How does a small antibody domain hold a surface that is greasy in the middle and charged around the rim? The target, a bacterial DUF4351 domain-containing protein, poses that problem. Its helices offer Leu34, Ala37, Ala41, Leu59, Ala60 and Leu67, with acids (Glu38, Glu56) and bases (Arg42, Arg45, Arg57) close by. A binder must bury oily side chains without leaving charges unpaired.

Everything here, structures and outcomes alike, is computed; no assay has tested any of it.

Target: MPYLSTIERMAIKRGFEKGRSEGRSEGRSEGQALGQAELLARILRRRFGELPAWAERRLAQATSVQLEGWTDRVLDAATLEAVFD

The binder is a nanobody, numbered sequentially along the chain shown.

Starting design: QVQLQESGGGLVQAGGSLRLSCAASAADFDTLVMGWYRQAPGKERAAAAAALNADLTWAADSVKGRFTISRDNAKNTVYLQMNSLKPEDTAVYYCAARRLFDYDKYYWGQGTQVTVSS

In silico complex, binder last:
């Protein structure tokens, strides 16, 4: 499983927090959720390699609440499945 | 392999409406991020709207409240409803698709012209 450096983890977490904060602004919330989904997909691929079809479908069908929860777990979950719990 | 074909462009007076359609030939259409881009004369192609799914969509500030992207996964089709059109909206409009996990590869349609007259 690929290992992210401390600096990479901080930059990724900062990007998620900034996206959520700016996503509450009028006119940008949906765009920030879409950007969050794209960034989350990149992190998942880096951590877990080539992702199975079920994971791609979960991300494609995501709600904003699901994206926030998955984002909170993506750096520390032991397995791909645990991210989506 | 994704192939996209736009339709619905044309000439419309300012204040009018158009609905663009984009028919997709794709396996697993419901997993594609779909979008509409536009290129005005002398300008770079810019994103106008995008949809991850039916509920998570985005529109650029310049068109927010006037343009709405939607998709019908049963018909492999994405739409752009354009209301309150302005001359500044004159552009070639392109349908675009991308797989979420393949962020480097976009699929593009051929474009459809929208001309908004005063």
């Amino acid at each position: 499983m690929p290992y992210l450096s401390t600096i990479e983890r901080m930059a990724i977490k900062r990007g998620f927090e900034k996206g959520r904060s700016e996503g509450r602004s009028e006119g940008r919330s949906e765009g920030q959720a879409l950007g969050q989904a794209e960034l989350l997909a990149r992190i998942l691929r880096r951590r877990f390699g080539e992702l199975p079809a079920w994971a791609e479908r979960r991300l494609a069908q995501a709600t904003s609440v699901q994206l926030e929860g998955w984002t909170d777990r993506v750096l520390d979950a032991a397995t791909l499945e645990a991210v989506f719990d | 392999q994704v192939q996209l074909q736009e339709s619905g462009g044309g000439l419309v007076q300012a204040g009018g409406s158009l609905r663009l359609s984009c028919a997709a030939s794709a396996a697993d259409f419901d997993t594609l991020v779909m979008g509409w881009y536009r290129q005005a004369p002398g300008k770079e192609r810019a994103a106008a709207a995008a949809a991850l799914n039916a509920d998570l969509t985005w529109a650029a500030d310049s068109v927010k409240g006037r343009f709405t992207i939607s998709r019908d996964n049963a018909k492999n089709t994405v739409y752009l409803q354009m209301n309150s059109l302005k001359p500044e909206d004159t552009a070639v409009y392109y349908c675009a698709a991308r797989r979420l996990f393949d962020y480097d590869k976009y699929y593009w349609g051929q474009g459809t012209q929208v001309t908004v007259s005063s």

In its modelled complex, binder Asp28 and Asp30 (CDR1) pair with target Arg57, and binder Arg98 and Arg99 (CDR3) with target Glu38 and Glu56. Binder Leu52 and Leu56 (CDR2) and Leu100 and Phe101 (CDR3) cover the greasy patches. This is the first incumbent. Each design below mutates the incumbent of the moment.

What do T31I in CDR1 and L52K in CDR2 do together?
Prediction: the pair is predicted to destabilize the complex, and the incumbent stays. Thr31 rests on target Glu56, and Leu52 on target Leu34 and Ala60. Neither new side chain is placed reliably. Lysine's charge probably suits that oily pocket poorly, though the design cannot separate the two mutations.

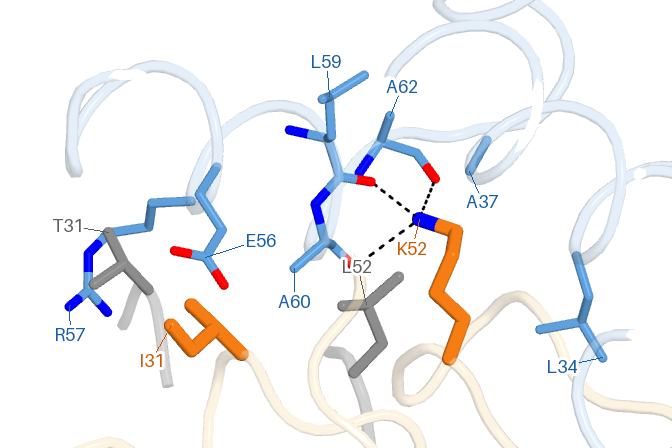
T31I and L52K near target Leu34, Glu56 and Ala60, with the old side chain gray, the new one orange and the target's residues blue. In every panel, a dashed line is a polar contact in that particular model; the discussion ignores those that don't recur across predictions.

How does the interface respond to N53Y in CDR2 with F101L in CDR3?
Prediction: this design is inferior by the score, so the incumbent holds. The Asn53 side chain hydrogen-bonds to the backbone of target Ala60 and Ala62, while Phe101 lies against Ala41, Leu51, Ala55, Glu56 and Leu59. The variant's own contacts are uncertain. One plausible cost is the loss of asparagine's amide, which tyrosine lacks.

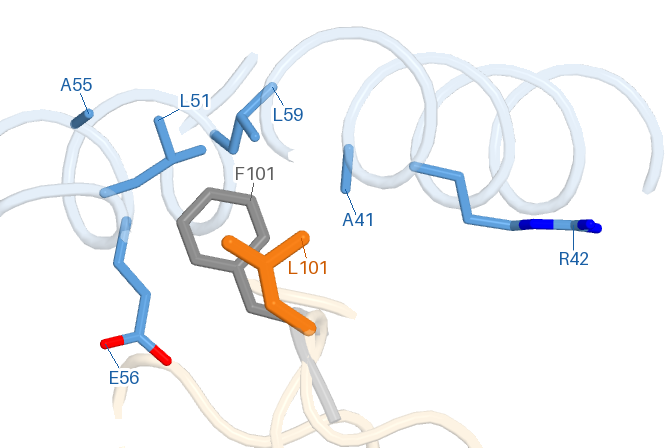
F101L laid onto the earlier design's pose, near target Ala41, Leu51 and Leu59.

And if the same two positions take methionine, N53M and F101M?
Prediction: the complex is again predicted to be destabilized, and the incumbent is unchanged. The contacts at stake are the same: Asn53's hydrogen bonds to target backbone and Phe101's broad greasy cover. Methionine is oily but cannot replace an amide's hydrogen bonding, which may matter here. The model does not settle where either methionine goes.

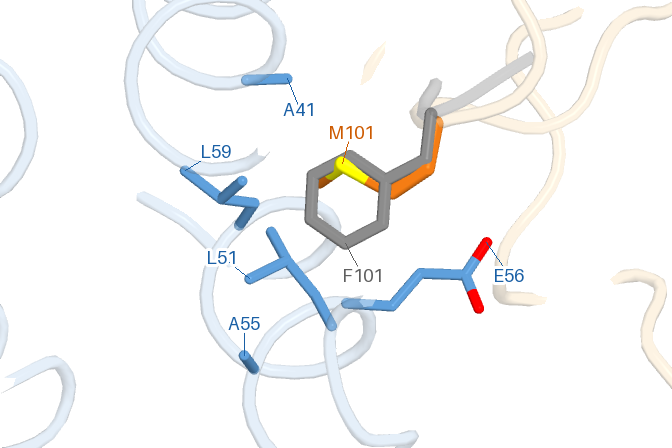
F101M laid onto the earlier design's pose, near target Ala41, Leu51 and Leu59.

Can CDR1 take T31S while CDR3 takes L100K?
Prediction: by the score the result is inferior, and neither mutation is kept. Leu100 sits against target Glu38, Ala41 and Leu59; Thr31 sits on Glu56. Lysine could in principle meet Glu38, but its charge probably fits badly beside Ala41 and Leu59. With no dependable pose, that stays a guess.

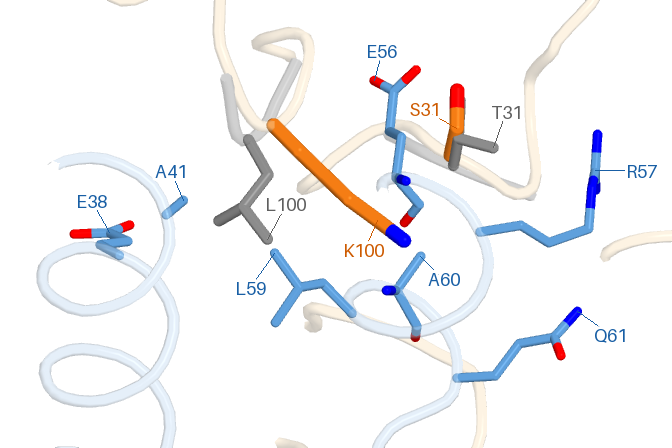
T31S and L100K laid onto the earlier design's pose, near target Glu38, Ala41, Glu56 and Leu59.

What does the single mutation T57R do at the edge of CDR2?
Prediction: it is predicted to stabilize the complex, and T57R joins the incumbent. Thr57 only grazes target Glu30 and Gly31; Arg57 of the binder grazes these and Leu34. Elsewhere, binder Thr31 now rests on Ala60, Leu56 on Ala62, and Asp102 pairs with target Arg45. Arginine's positive charge near Glu30 may help, although no salt bridge forms.

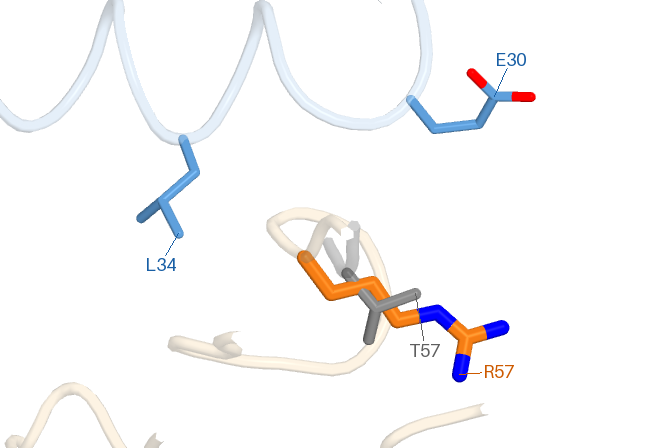
T57R near target Glu30 and Leu34.

What follows from removing two charges at once, with D30L in CDR1 and R98Q in CDR3?
Prediction: this design is far inferior by the score, and the incumbent remains. Asp30 pairs with target Arg57, and Arg98 with target Glu38. Leucine and glutamine carry no charge, so both salt bridges are probably forfeited, but the new pose is too uncertain to confirm it.

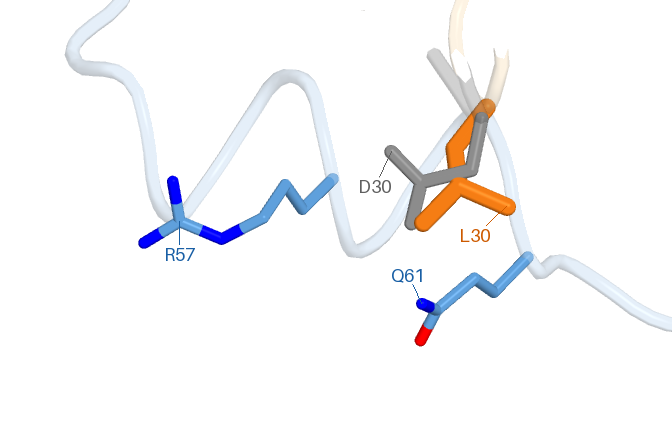
D30L near target Arg57 and Gln61.

Does the bulk of A50Y, in CDR2, change the picture?
Prediction: hardly; the score is level with the incumbent, which is retained. Ala50 only brushes target Leu34, whereas Tyr50 lies firmly against it. The extra aromatic contact apparently buys no net gain, and the contacts do not show why.

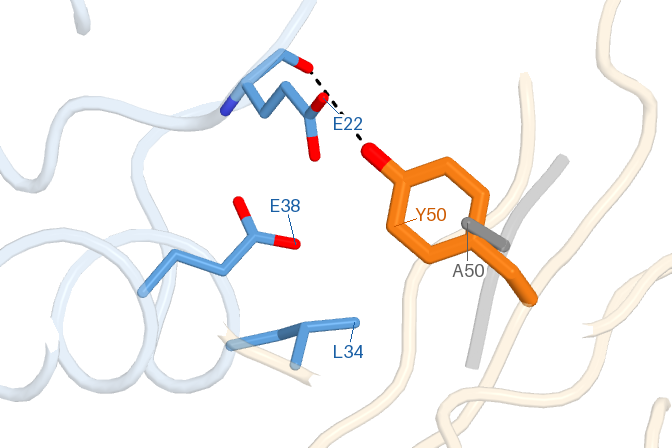
A50Y near target Glu22, Leu34 and Glu38.

How does CDR2 fare with both L52T and L56K?
Prediction: the two mutations are predicted to destabilize the complex strongly, and they are dropped. Leu52 covers target Ala60, and Leu56 spans Ala33, Leu34, Ala62 and Leu67. Polar threonine and charged lysine are likely poor company for these residues, though no reliable placement shows what replaces the lost cover.

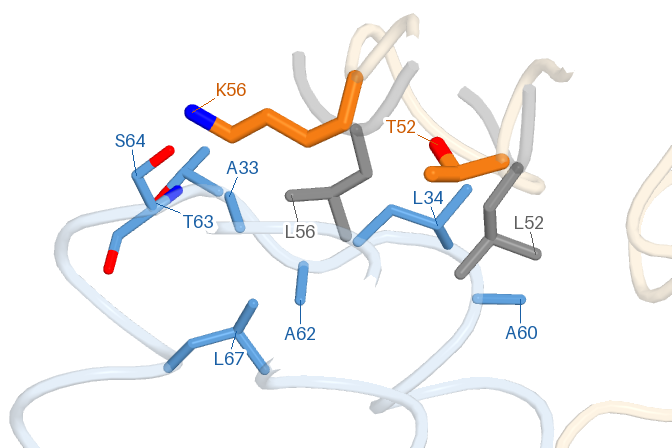
L52T and L56K laid onto the earlier design's pose, near target Leu34, Ala60 and Leu67.

What of D55G in CDR2 together with Y103R in CDR3?
Prediction: superior by the score, so both enter the incumbent. Asp55's light touches on target Ala62, Thr63 and Ser64 give way to a glancing one on Glu30. Arg103 still lies along target Arg42, despite the like charges. Binder Arg99 gains a salt bridge with Glu50 and Phe101 a contact with Arg42, while Leu56 leaves Ala62 and Asp102 loses Arg45. These mixed changes do not clearly explain the gain or say which mutation earns it.

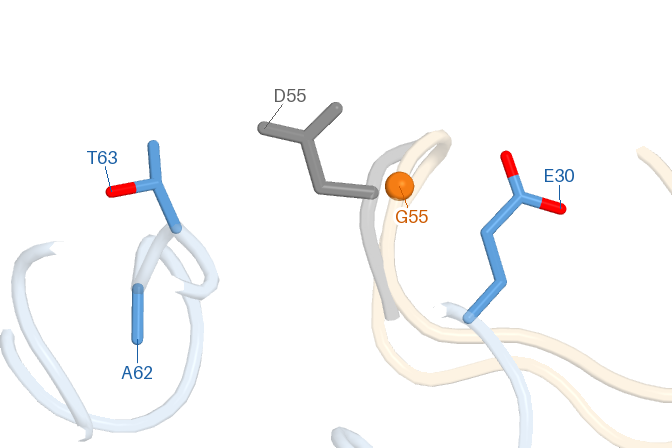
D55G near target Glu30, Ala62 and Thr63.

Can CDR2 absorb A51Y and L56M?
Prediction: the complex is predicted to be heavily destabilized, and the incumbent stands. Ala51 lightly meets target Leu34; Leu56 covers Ala33, Leu34 and Leu67. Methionine is also oily, so polarity is not the obvious fault. Tyrosine's size may be, but the pose is unreliable and the pair cannot be split.

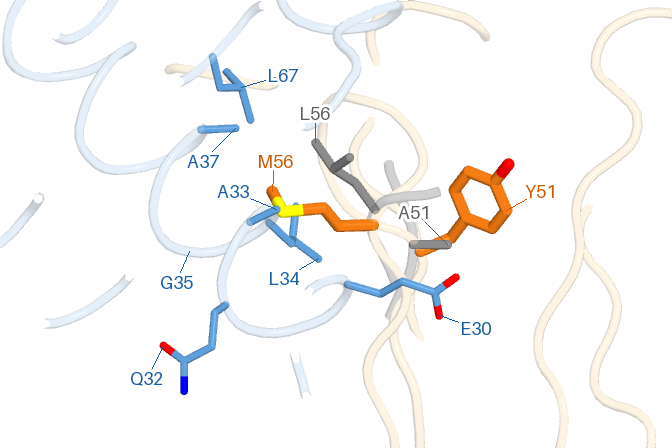
A51Y and L56M laid onto the earlier design's pose, near target Ala33, Leu34 and Leu67.

What if side chains shrink in two loops, through L52A and R99S?
Prediction: much inferior by the score; neither mutation is carried forward. Leu52 covers target Leu34 and Ala60, while Arg99 pairs with Glu50 and Glu56. Alanine is smaller than leucine, and serine has no charge to offer two acids, so losses on both sides are likely. The model gives no firm contacts for either.

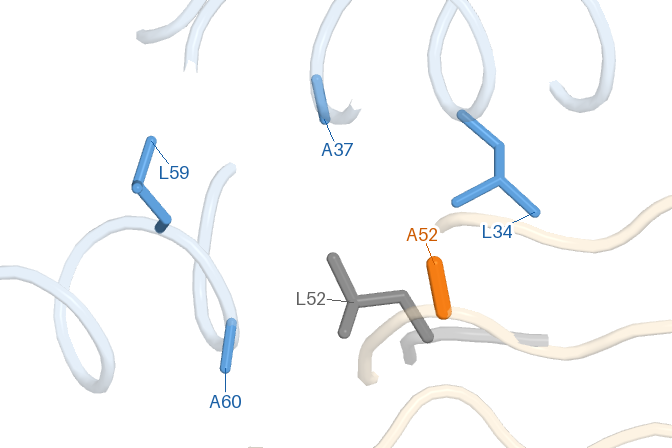
L52A laid onto the earlier design's pose, near target Leu34, Leu59 and Ala60.

How do G55E in CDR2 and F101G in CDR3 score as a pair?
Prediction: they are predicted to stabilize the complex, and both become part of the incumbent. Glu55 now rests on target Thr63 and hydrogen-bonds to Ser64's side chain and backbone, a natural match between polar groups. Phe101's contacts with Ala41, Arg42, Arg45 and Glu56 vanish, but Gly101 makes a backbone hydrogen bond to Glu38. Leu100 gains one to Arg45, and Leu56 regains Ala62, although binder Arg99 now sits near like-charged Arg45. Neither mutation can claim the gain alone.

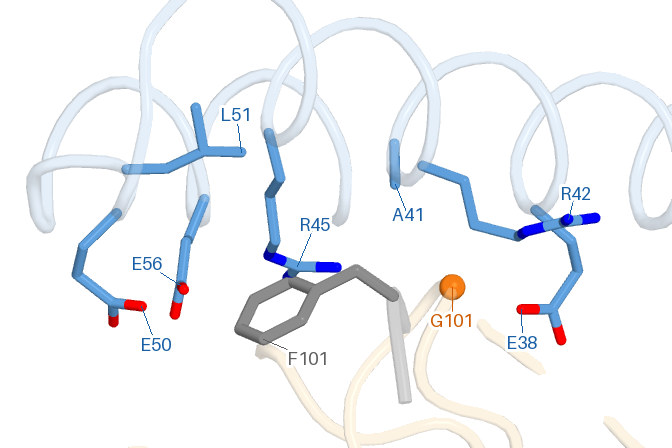
F101G near target Glu38, Ala41, Arg42, Arg45 and Glu56.

What do E55G and R57T, both in CDR2, do to this incumbent?
Prediction: the design is far inferior by the score, so Glu55 and Arg57 of the binder stay. Gly55 gives up the contacts with target Thr63 and Ser64 and merely skims Glu30. Thr57 forms a backbone-to-backbone hydrogen bond with Gly31, evidently not enough to compensate. Losing glutamate's polar contacts is a likely cause, shared to an unknown degree with the lost arginine.

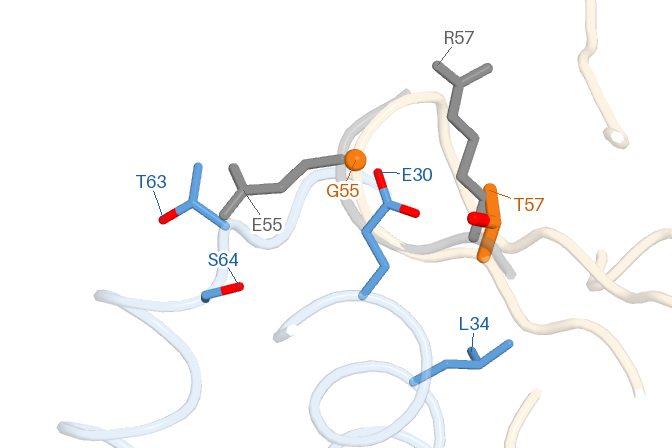
E55G and R57T near target Glu30, Leu34, Thr63 and Ser64.

Do D28Q in CDR1 and R99W in CDR3 suit the site?
Prediction: they are predicted to destabilize the complex, and the incumbent is kept. Asp28 has no lasting target contact in this model, and Gln28 only skims Ala53 and Arg57. Arg99 bridges to target Glu50 and Glu56; Trp99 merely grazes Glu38. Swapping a positive charge for a neutral ring beside two acids is the likelier loss.

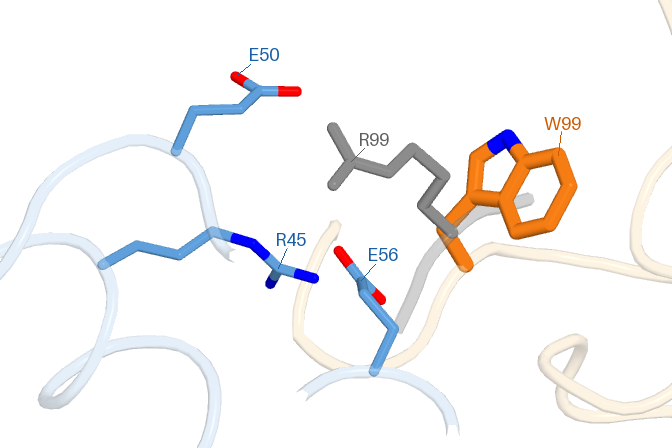
R99W near target Arg45, Glu50 and Glu56.

Is L52I in CDR2, joined by R98N in CDR3, a gentle change?
Prediction: no; it is far inferior by the score, and the incumbent remains. Ile52 keeps Leu52's contacts with target Leu34 and Ala60. Asn98, however, makes no stable contact where Arg98 pairs with Glu38. The binder also shifts, costing Thr31 its hold on Ala60 and Leu56 its hold on Ala33 and Leu67. The missing positive charge may contribute, but the mutations are not isolated.

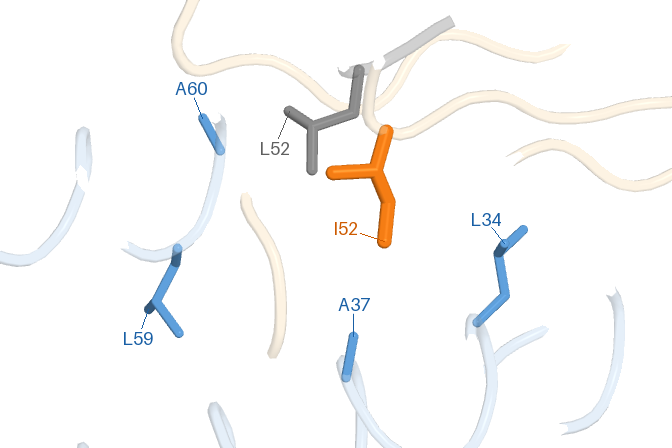
L52I near target Leu34, Leu59 and Ala60.

What happens with D30Y in CDR1 and L100P in CDR3?
Prediction: the complex is predicted to be strongly destabilized, and both mutations are rejected. Asp30 now only brushes target Ala60. Leu100 does much more, covering Ala37, Glu38, Ala41 and Leu59 and making a backbone hydrogen bond to Arg45. Proline is smaller and stiffer, so it probably fills that space less well, though its pose is unresolved.

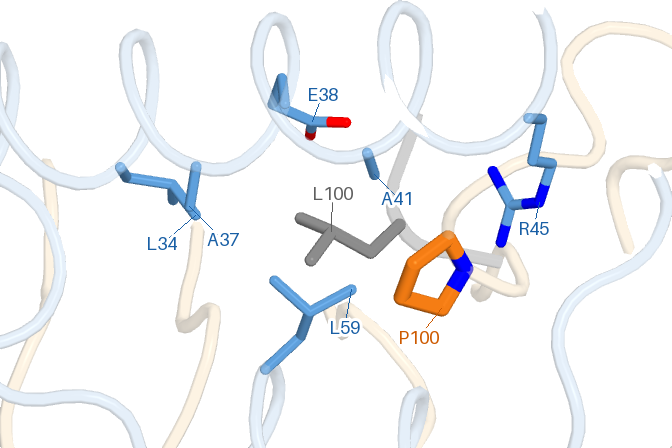
L100P laid onto the earlier design's pose, near target Ala37, Glu38, Ala41 and Leu59.

Can K105Y and Y106R, late in CDR3, matter to the target?
Prediction: the pair is superior by the score, and the incumbent takes on both. Yet none of the old or new side chains has a lasting target contact. Nearby, Gly101 gains a backbone hydrogen bond to target Arg42, while binder Arg99 loses its bridge to Glu56. The contacts do not account for the improvement.

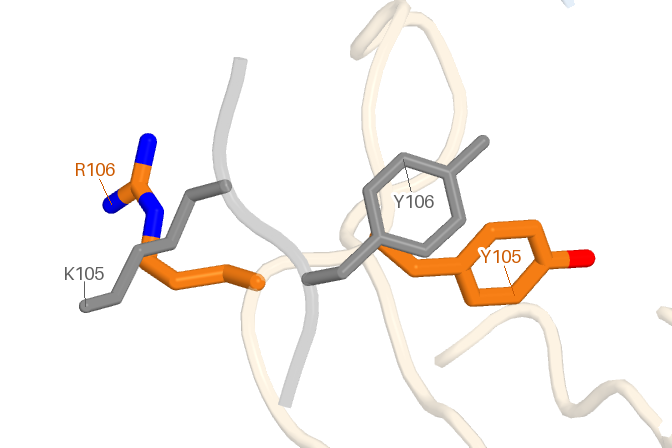
K105Y and Y106R, with the old binder laid onto the new pose and no target residue close enough to be drawn.

What does R98H do on its own in CDR3?
Prediction: it is neither superior nor inferior by the score, and the incumbent keeps Arg98. His98 replaces the salt bridge to target Glu38 with a hydrogen bond and close packing, and Arg103 also reaches Glu38. Against that, Asp28 loses Arg57, Thr31 loses Arg57 and Leu56 loses Leu34. A polar histidine apparently can still satisfy the glutamate.

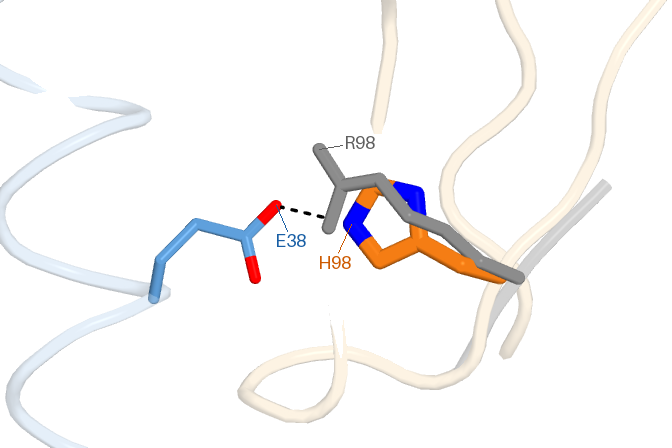
R98H near target Glu38.

The last incumbent is therefore the overall best, far superior to the starting design by the score. It carries D55E, T57R, F101G, Y103R, K105Y and Y106R.

Final design: QVQLQESGGGLVQAGGSLRLSCAASAADFDTLVMGWYRQAPGKERAAAAAALNAELRWAADSVKGRFTISRDNAKNTVYLQMNSLKPEDTAVYYCAARRLGDRDYRYWGQGTQVTVSS

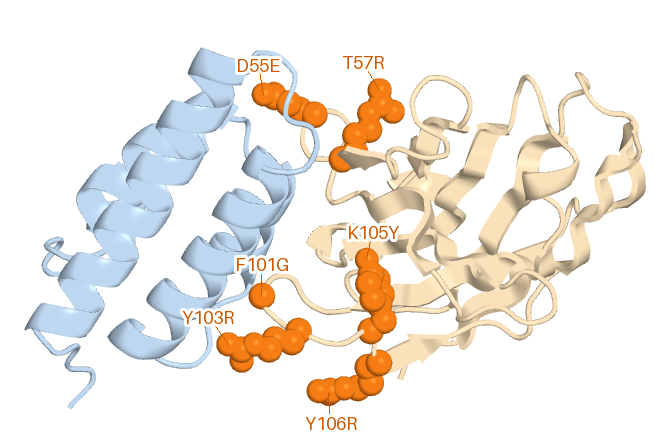
The whole final complex, target pale blue and binder pale orange, with the side chains that differ from the start as orange spheres.

What does this target want from a binder? The predictions favor oily side chains at binder Leu52, Leu56 and Leu100, facing target Leu34, Ala37, Ala41, Leu59, Ala60 and Leu67. Every design that replaces one of these leucines scores worse, even with isoleucine or methionine, but always alongside a second mutation. Charged or shrunken replacements there look best avoided.

At the rim, they favor a positive charge at binder 99 for target Glu50, and at 98 a side chain that can satisfy Glu38: arginine or histidine, rather than glutamine or asparagine, which appear only in losing pairs. Asn53 is worth keeping for its hydrogen bonds to target backbone, and Glu55 for its contacts with Thr63 and Ser64. T57R is the one improvement credited to a single mutation. Position 101 is subtler: leucine and methionine appear in losing pairs, glycine in a winning one, so bulk there is not essential. Finally, the gain with K105Y and Y106R is a reminder that contacts alone do not explain every prediction.